The target was a BTB domain-containing protein from the fungus Mycena, possibly just one domain of it: MADPPPSAKRKRTETAPESTDATPVRSKIWMPYGDIVLQVEATQFRVNRDVLAKQSKVFSDMFSVPQPPNEPTVEGCPIVLVSDTAKDWELLLKMLYDPFHYETGMSLDILSALLRLGKKYDISMAKDNALWRIHVEFPTELDDWSGVTAS

Its site combined a helical surface of hydrophobic and charged side chains with an adjoining loop. The starting design was a helical minibinder of 68 residues: SFSELKKELLEALKEFKENLKKNISKLRKAVKKIKKKRAELAKLNLTEEEKAEVRAILKEARESLESI

Computed backbone of the complex, before any changes:
Amino acid sequence: MADPPPSAKRKRTETAPESTDATPVRSKIWMPYGDIVLQVEATQFRVNRDVLAKQSKVFSDMFSVPQPPNEPTVEGCPIVLVSDTAKDWELLLKMLYDPFHYETGMSLDILSALLRLGKKYDISMAKDNALWRIHVEFPTELDDWSGVTAS
Amino acid sequence: SFSELKKELLEALKEFKENLKKNISKLRKAVKKIKKKRAELAKLNLTEEEKAEVRAILKEARESLESI
Repeated sequence: MADPPPSAKRKRTETAPESTDATPVRSKIWMPYGDIVLQVEATQFRVNRDVLAKQSKVFSDMFSVPQPPNEPTVEGCPIVLVSDTAKDWELLLKMLYDPFHYETGMSLDILSALLRLGKKYDISMAKDNALWRIHVEFPTELDDWSGVTAS
Repeated sequence: SFSELKKELLEALKEFKENLKKNISKLRKAVKKIKKKRAELAKLNLTEEEKAEVRAILKEARESLESI
């Protein structure tokens, strides 16, 4: 029994680009040599296929399927529509493109995003780093804090 | 006292679980309460039974977060 595919889907409205009454907003995560555009809610991210496919079997499988011809593009990049929140994707992409970005800490927002998307897209790097951080920051033994209180 | 701190930790755990997938601001507040009570409990001379009770509560909080 296969997992249902994630809500990543190609955008298909090629013939009426100017009839769209909602113009997507570009994220600051806009790789000049990226080869796809992820659209999440009204936000677009230009990123590299190989970065996603190396980290995610879900995206690796998705990218192995031939794309239909005549799909709309942004800067020559095909558009991949996902149903998650833009905030979660921004937080995940910051980690994928800068592994040291969260070196000094992960807020609950970051931990939640990495767990949700890591599980959904089978991204071991995101899931395992969040789980490891949770174990470090939420120890269950009291004497783990002796001499190093968070105060 | 241990009894008082344990009661407060359990209340914080309940608040944490209620907000786990709902309200990040309230969830963040509940996490701060859990960490504060954990630190206060760590300063007491707890019996091994009391330590085991606290460990179980903290383990439940951690597992709940991991299940997001």

All structures and binding outcomes here were computed rather than measured.

At the start, the binder's second helix ran from target Leu108 and Asp109 to the loop spanning Phe138 to Leu142. Its third helix returned along that loop toward target Ile134 and His135. Each round applied one or two swaps to the current lead, the best design up to that point.

In round 1, when Arg55 to Tyr was applied to the binder, predicted binding went down. The arginine had rested against target Thr140 and formed a salt bridge with Glu141. The variant could not be placed reliably, so the cost of a bulky, neutral ring there was only an inference.

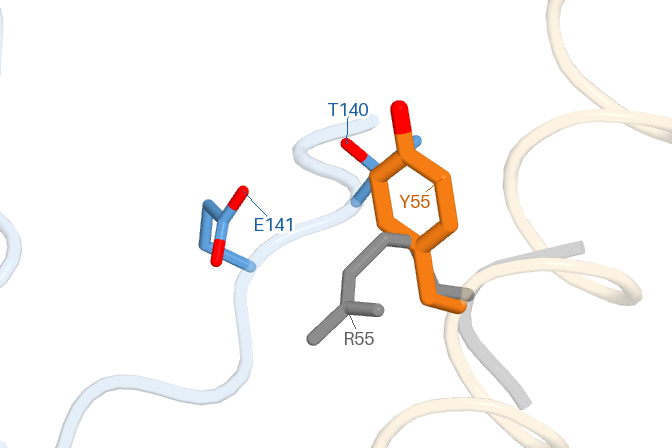
Arg55 to Tyr, with the old side chain gray, the new one orange, and target Thr140 and Glu141 blue. Here and below, any dashes link polar atoms that lie close in one sampled model; the discussion ignores those that don't recur across predictions.

In round 2, Ala42 to Lys left the design about as good a binder in prediction, and it was not adopted. Both side chains touched target Leu142, suggesting that extra length and charge added little.

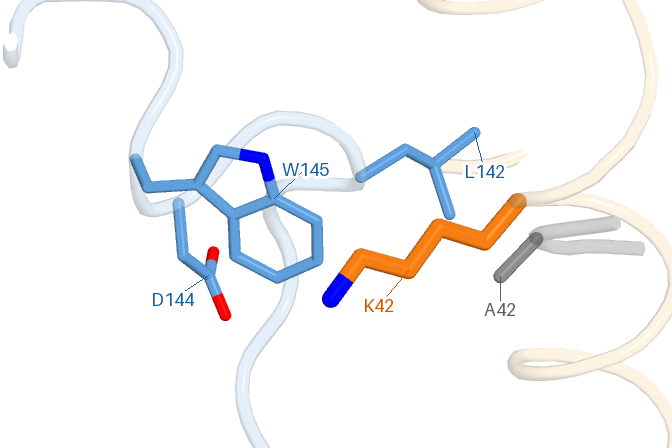
Ala42 to Lys beside target Leu142, Asp144 and Trp145.

In round 3, Ile24 to Arg with Arg28 to Lys, within the second helix, had a neutral influence on modelled binding, and the lead stood. Lys28 preserved the contacts with target Leu108 and Asp109. Arg24 traded Leu108 for a salt bridge to Asp109 but approached the target's positive Arg116, so gains and losses may have cancelled.

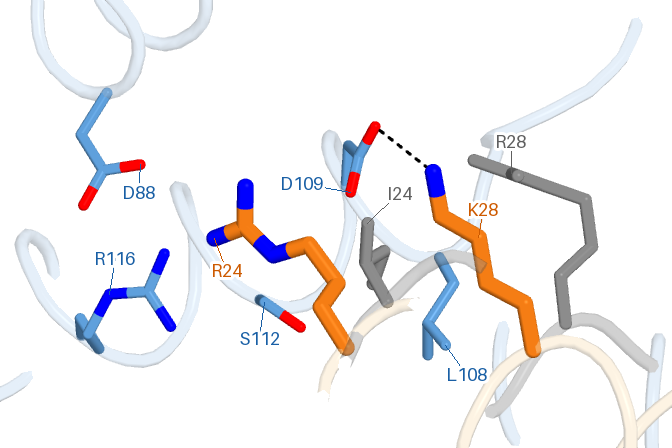
Ile24 to Arg and Arg28 to Lys near target Leu108, Asp109 and Arg116.

When round 4 applied Leu58 to Val, predicted binding fell sharply. The leucine had reached from the third helix to target Thr140. Shorter, beta-branched valine may have fitted both loop and helix poorly, though no dependable complex emerged.

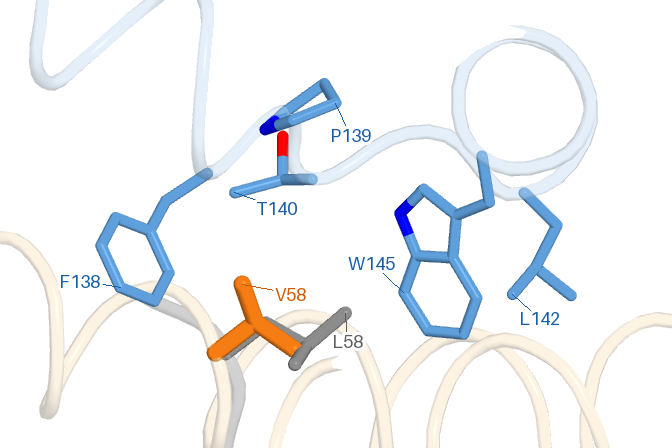
Leu58 to Val among target Phe138, Thr140 and Leu142.

In round 5, Ile24 to Met with Leu44 to Met left the design a stronger predicted binder, and it became the current lead. Flexible, uncharged Met24 kept target Leu108 and also reached Asp109, while binder position 44, in a loop, made no lasting target contact either way. That pointed toward Met24, but neither swap was tested alone.

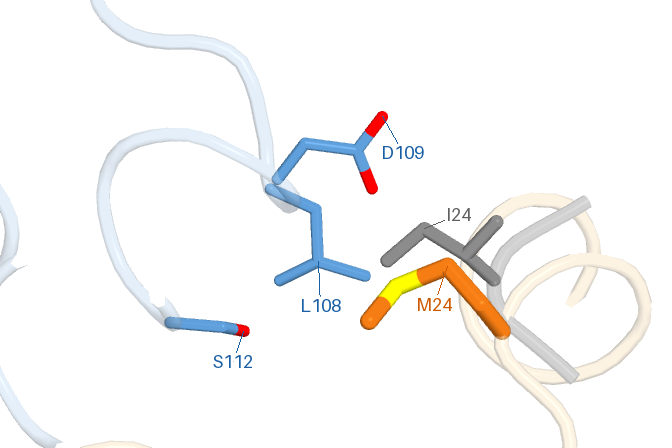
Ile24 to Met beside target Leu108, Asp109 and Ser112.

In round 6, Arg62 to Ala with Glu66 to Ser, within the third helix, strongly disfavored computed binding. Both original residues had lain against target Ile134 and hydrogen-bonded to His135, and Arg62 had also bonded to the Phe138 backbone. The variant had no trustworthy placement, plausibly because short side chains could not span those distances.

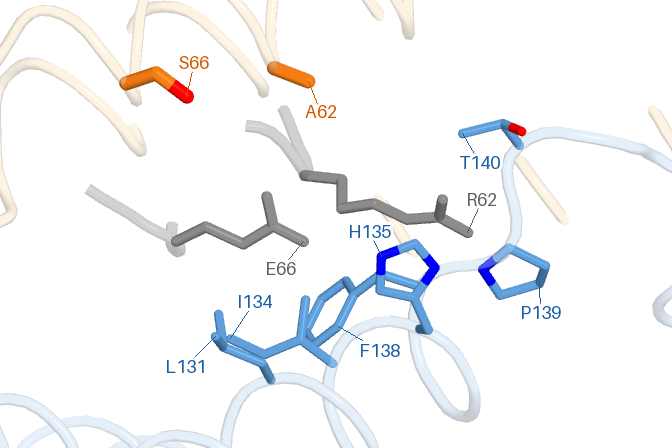
Arg62 to Ala and Glu66 to Ser, overlaid on the earlier pose, with target Ile134, His135 and Phe138.

When round 7 applied Ser67 to Thr, expected binding went down. The serine had only grazed target Lys119, and threonine found no steady partner. The binder shifted, gaining contacts through Phe16 and Leu20 but separating its Leu65 from target Phe138 and its Glu66 from target Ile134 and His135, apparently a poor exchange.

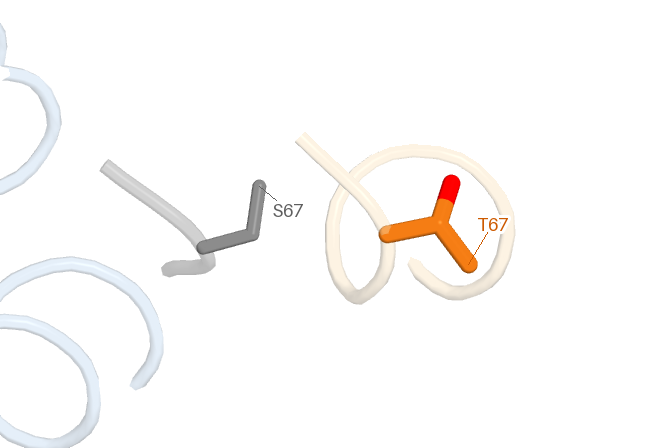
Ser67 to Thr, with the old binder overlaid on the new pose.

In round 8, Lys35 to Arg with Leu46 to Glu left a much weaker predicted binder. Lys35 had leaned on target Phe138, and Leu46 had brushed target Leu142. A broader charged tip or a new acid might have suited these hydrophobic neighbors badly, but without a reliable complex the cause stayed open.

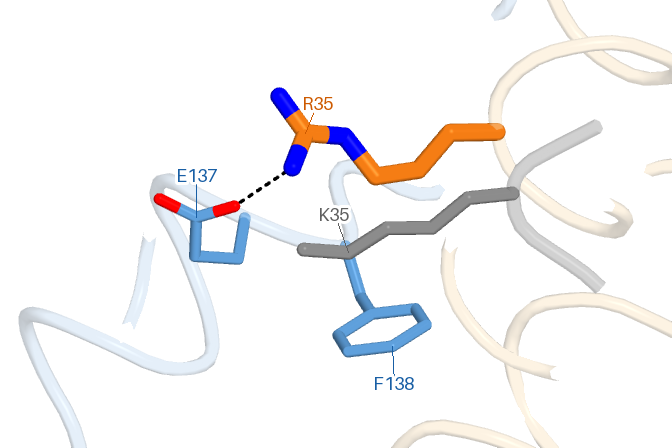
Lys35 to Arg beside target Glu137 and Phe138.

In round 9, Arg38 to Val with Leu58 to Met, within the binding region, disfavored modelled binding. Val38 kept target Trp145 but lost the hydrogen bonds to the Pro139 and Glu141 backbone. Met58 left target Thr140 for Phe138 and Trp145, and binder Arg55 lost its salt bridge. The new hydrophobic contacts apparently did not compensate.

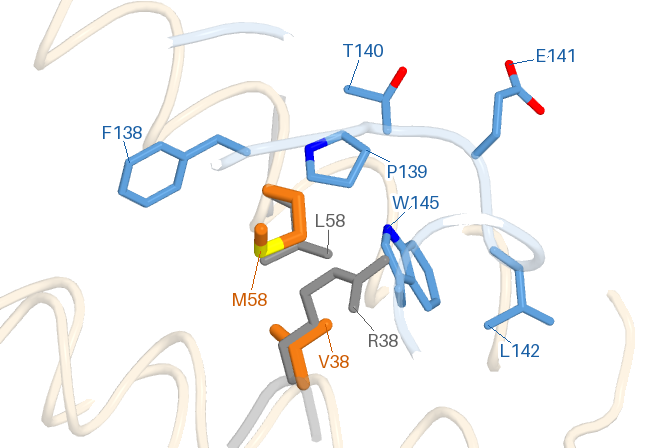
Arg38 to Val and Leu58 to Met along target Phe138 to Leu142 and Trp145.

When round 10 applied Leu27 to Tyr and Leu41 to Phe, predicted binding dropped steeply. Leu27 had sat against target Leu108, and Leu41 had lightly met target Leu142. The rings may have crowded the interface or the binder's own core, but the variant's position was too uncertain to tell.

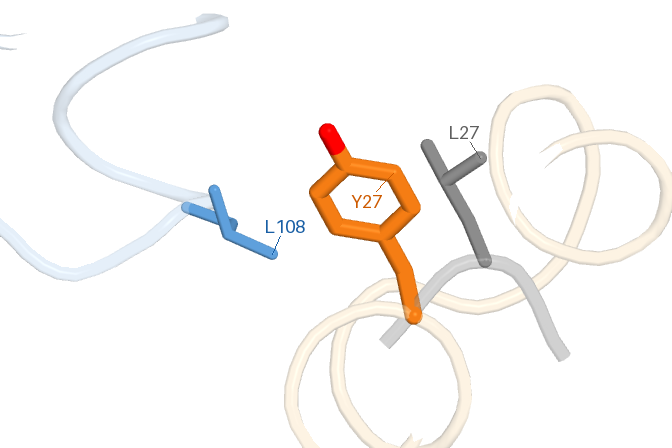
Leu27 to Tyr beside target Leu108.

In round 11, Leu58 to Phe left the design a weaker binder in prediction. The ring kept target Thr140 and added Phe138, but the binder moved, and its Leu65 and Glu66 lost the same contacts as in round 7. Extra bulk seemed to dislodge the end of the helix.

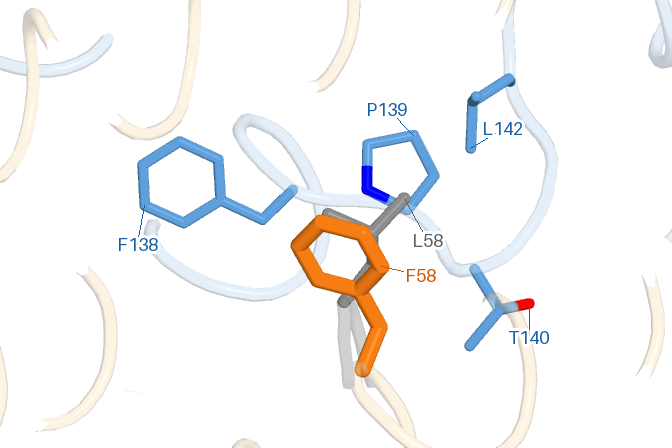
Leu58 to Phe near target Phe138 and Thr140, with the old binder overlaid on the new pose.

In round 12, Ala61 to Val within the third helix favored predicted binding and joined the current lead. Alanine had made no steady contact, whereas valine just reached target Phe138. A little more hydrophobic volume probably filled space beside that ring.

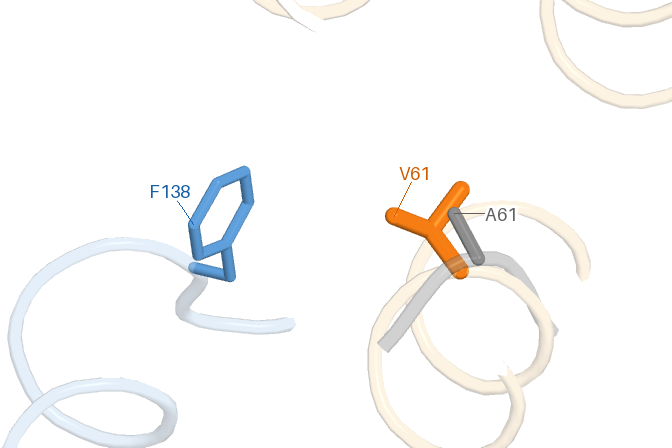
Ala61 to Val beside target Phe138.

When round 13 applied Arg28 to Lys alone, computed binding went up, and the swap was kept. In the current lead, arginine had offered only a salt bridge to target Asp109. Lysine retained it and also lay against Leu108, suiting that mix of charged and oily surface. Arg24 may have masked this benefit in round 3, although the lead had since changed.

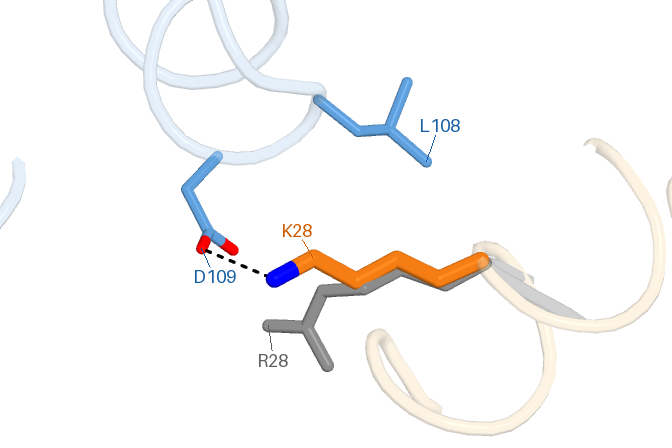
Arg28 to Lys beside target Leu108 and Asp109.

In round 14, Lys21 to His with Arg55 to His left a stronger predicted binder, and both were carried forward. Binder position 21 had no steady target contact before or after. His55 replaced the salt bridge with hydrogen bonds to target Glu141 and the Thr140 backbone, while binder Arg62 gained contact with Thr140 and binder Glu66 lost Ile134. A compact polar ring may have fitted where tyrosine had not, though the pairing left the credit unresolved.

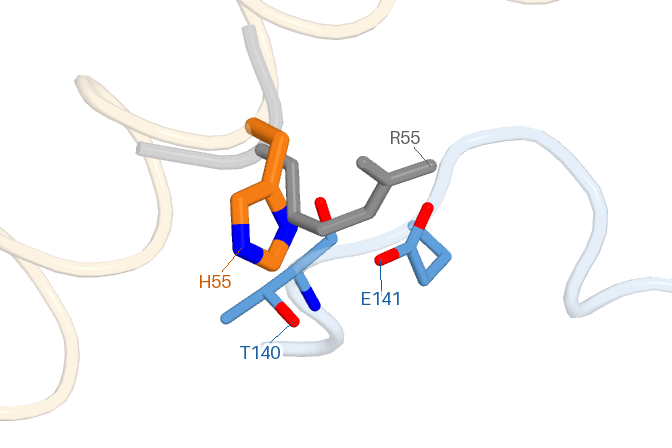
Arg55 to His beside target Thr140 and Glu141.

In round 15, Leu46 to Arg with Glu66 to Asn, at opposite ends of the binding region, heavily disfavored expected binding. Leu46 had skimmed target Leu142, while Glu66 had touched target Leu131 and hydrogen-bonded to His135. No convincing complex resulted. As in round 6, shortening binder residue 66 was a plausible but unisolated cause.

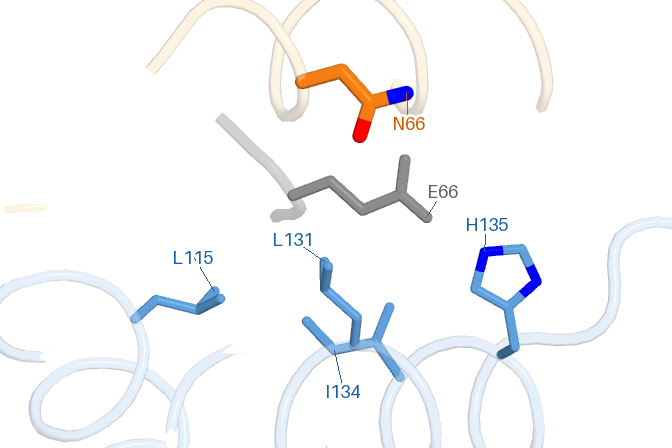
Glu66 to Asn, overlaid on the earlier pose, with target Leu131, Ile134 and His135.

When round 16 applied Leu58 to Ser, predicted binding went far down. Serine still touched target Thr140, but binder Arg38 lost contacts with target Pro139, Glu141 and Leu142. Leucine's size and shape probably helped seat both helices on the loop.

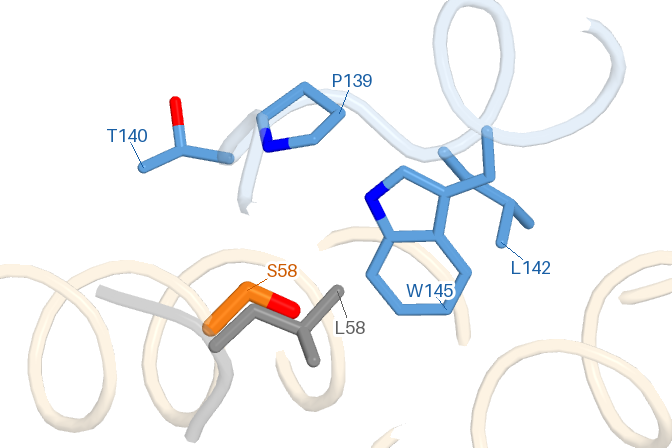
Leu58 to Ser among target Pro139, Thr140 and Leu142.

In round 17, Arg38 to Ala left a roughly equal predicted binder, so the lead kept arginine. The hydrogen bonds to the target backbone vanished, but binder Ala38 and Lys35 met target Trp145, Ala42 met target Ser146, and Leu58 met target Leu142. This packing may have compensated, so losing those bonds alone seemed insufficient to explain round 9.

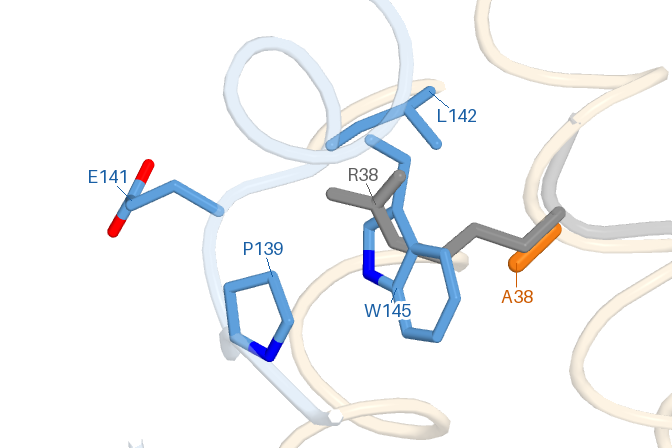
Arg38 to Ala near target Pro139, Glu141 and Trp145.

In round 18, Leu41 to Asn with Arg62 to Met, within the binding helices, strongly disfavored modelled binding. Leu41 had only slight contact with target Leu142, whereas Arg62 had hydrogen-bonded to target His135 and the Phe138 backbone. Methionine could not donate those bonds, and asparagine might have unsettled its helix, but no reliable placement was available to distinguish these explanations.

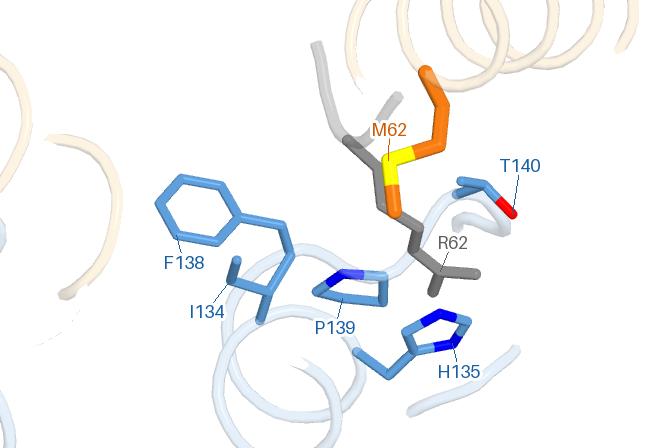
Arg62 to Met, overlaid on the earlier pose, with target His135, Phe138 and Thr140.

The best design overall was the lead from round 14, predicted to bind far better than the start and with a confidently modelled interface. It carried His21, Met24, Lys28, Met44, His55 and Val61: SFSELKKELLEALKEFKENLHKNMSKLKKAVKKIKKKRAELAKMNLTEEEKAEVHAILKEVRESLESI

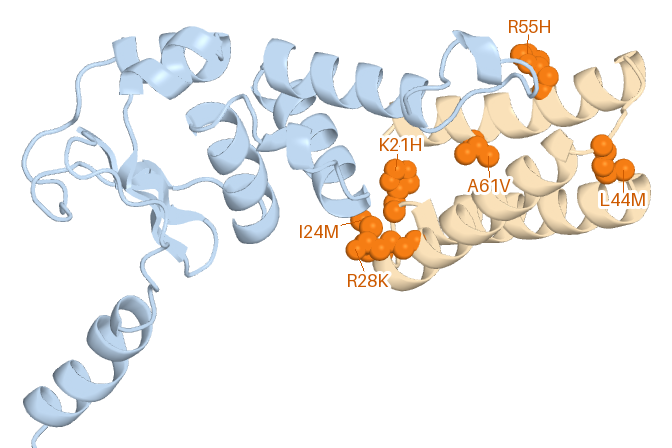
The final complex, with the target pale blue, the binder pale orange and the side chains changed from the start as orange spheres.

Around target Leu108 and Asp109, the predictions favored a binder with non-aromatic hydrophobic residues at 24 and 27 and a lysine at 28 that could both pack and pair charges. Target Phe138 was best served by a rim of binder Val31, Lys35, Val61 and Leu65. Against target Thr140, binder position 58 favored leucine over smaller or aromatic side chains.

The favored polar contacts came from binder His55, facing target Thr140 and Glu141, and from the long side chains of Arg62 and Glu66 around target His135, although much of that evidence involved paired swaps. Binder position 38 tolerated alanine, and 42 tolerated lysine. The predictions argued against tyrosine at 55, swaps that drew the third helix away from target His135, and, less certainly, pairs that stripped hydrogen bonds from 62 or 66 or replaced the leucines at 27, 41 or 46.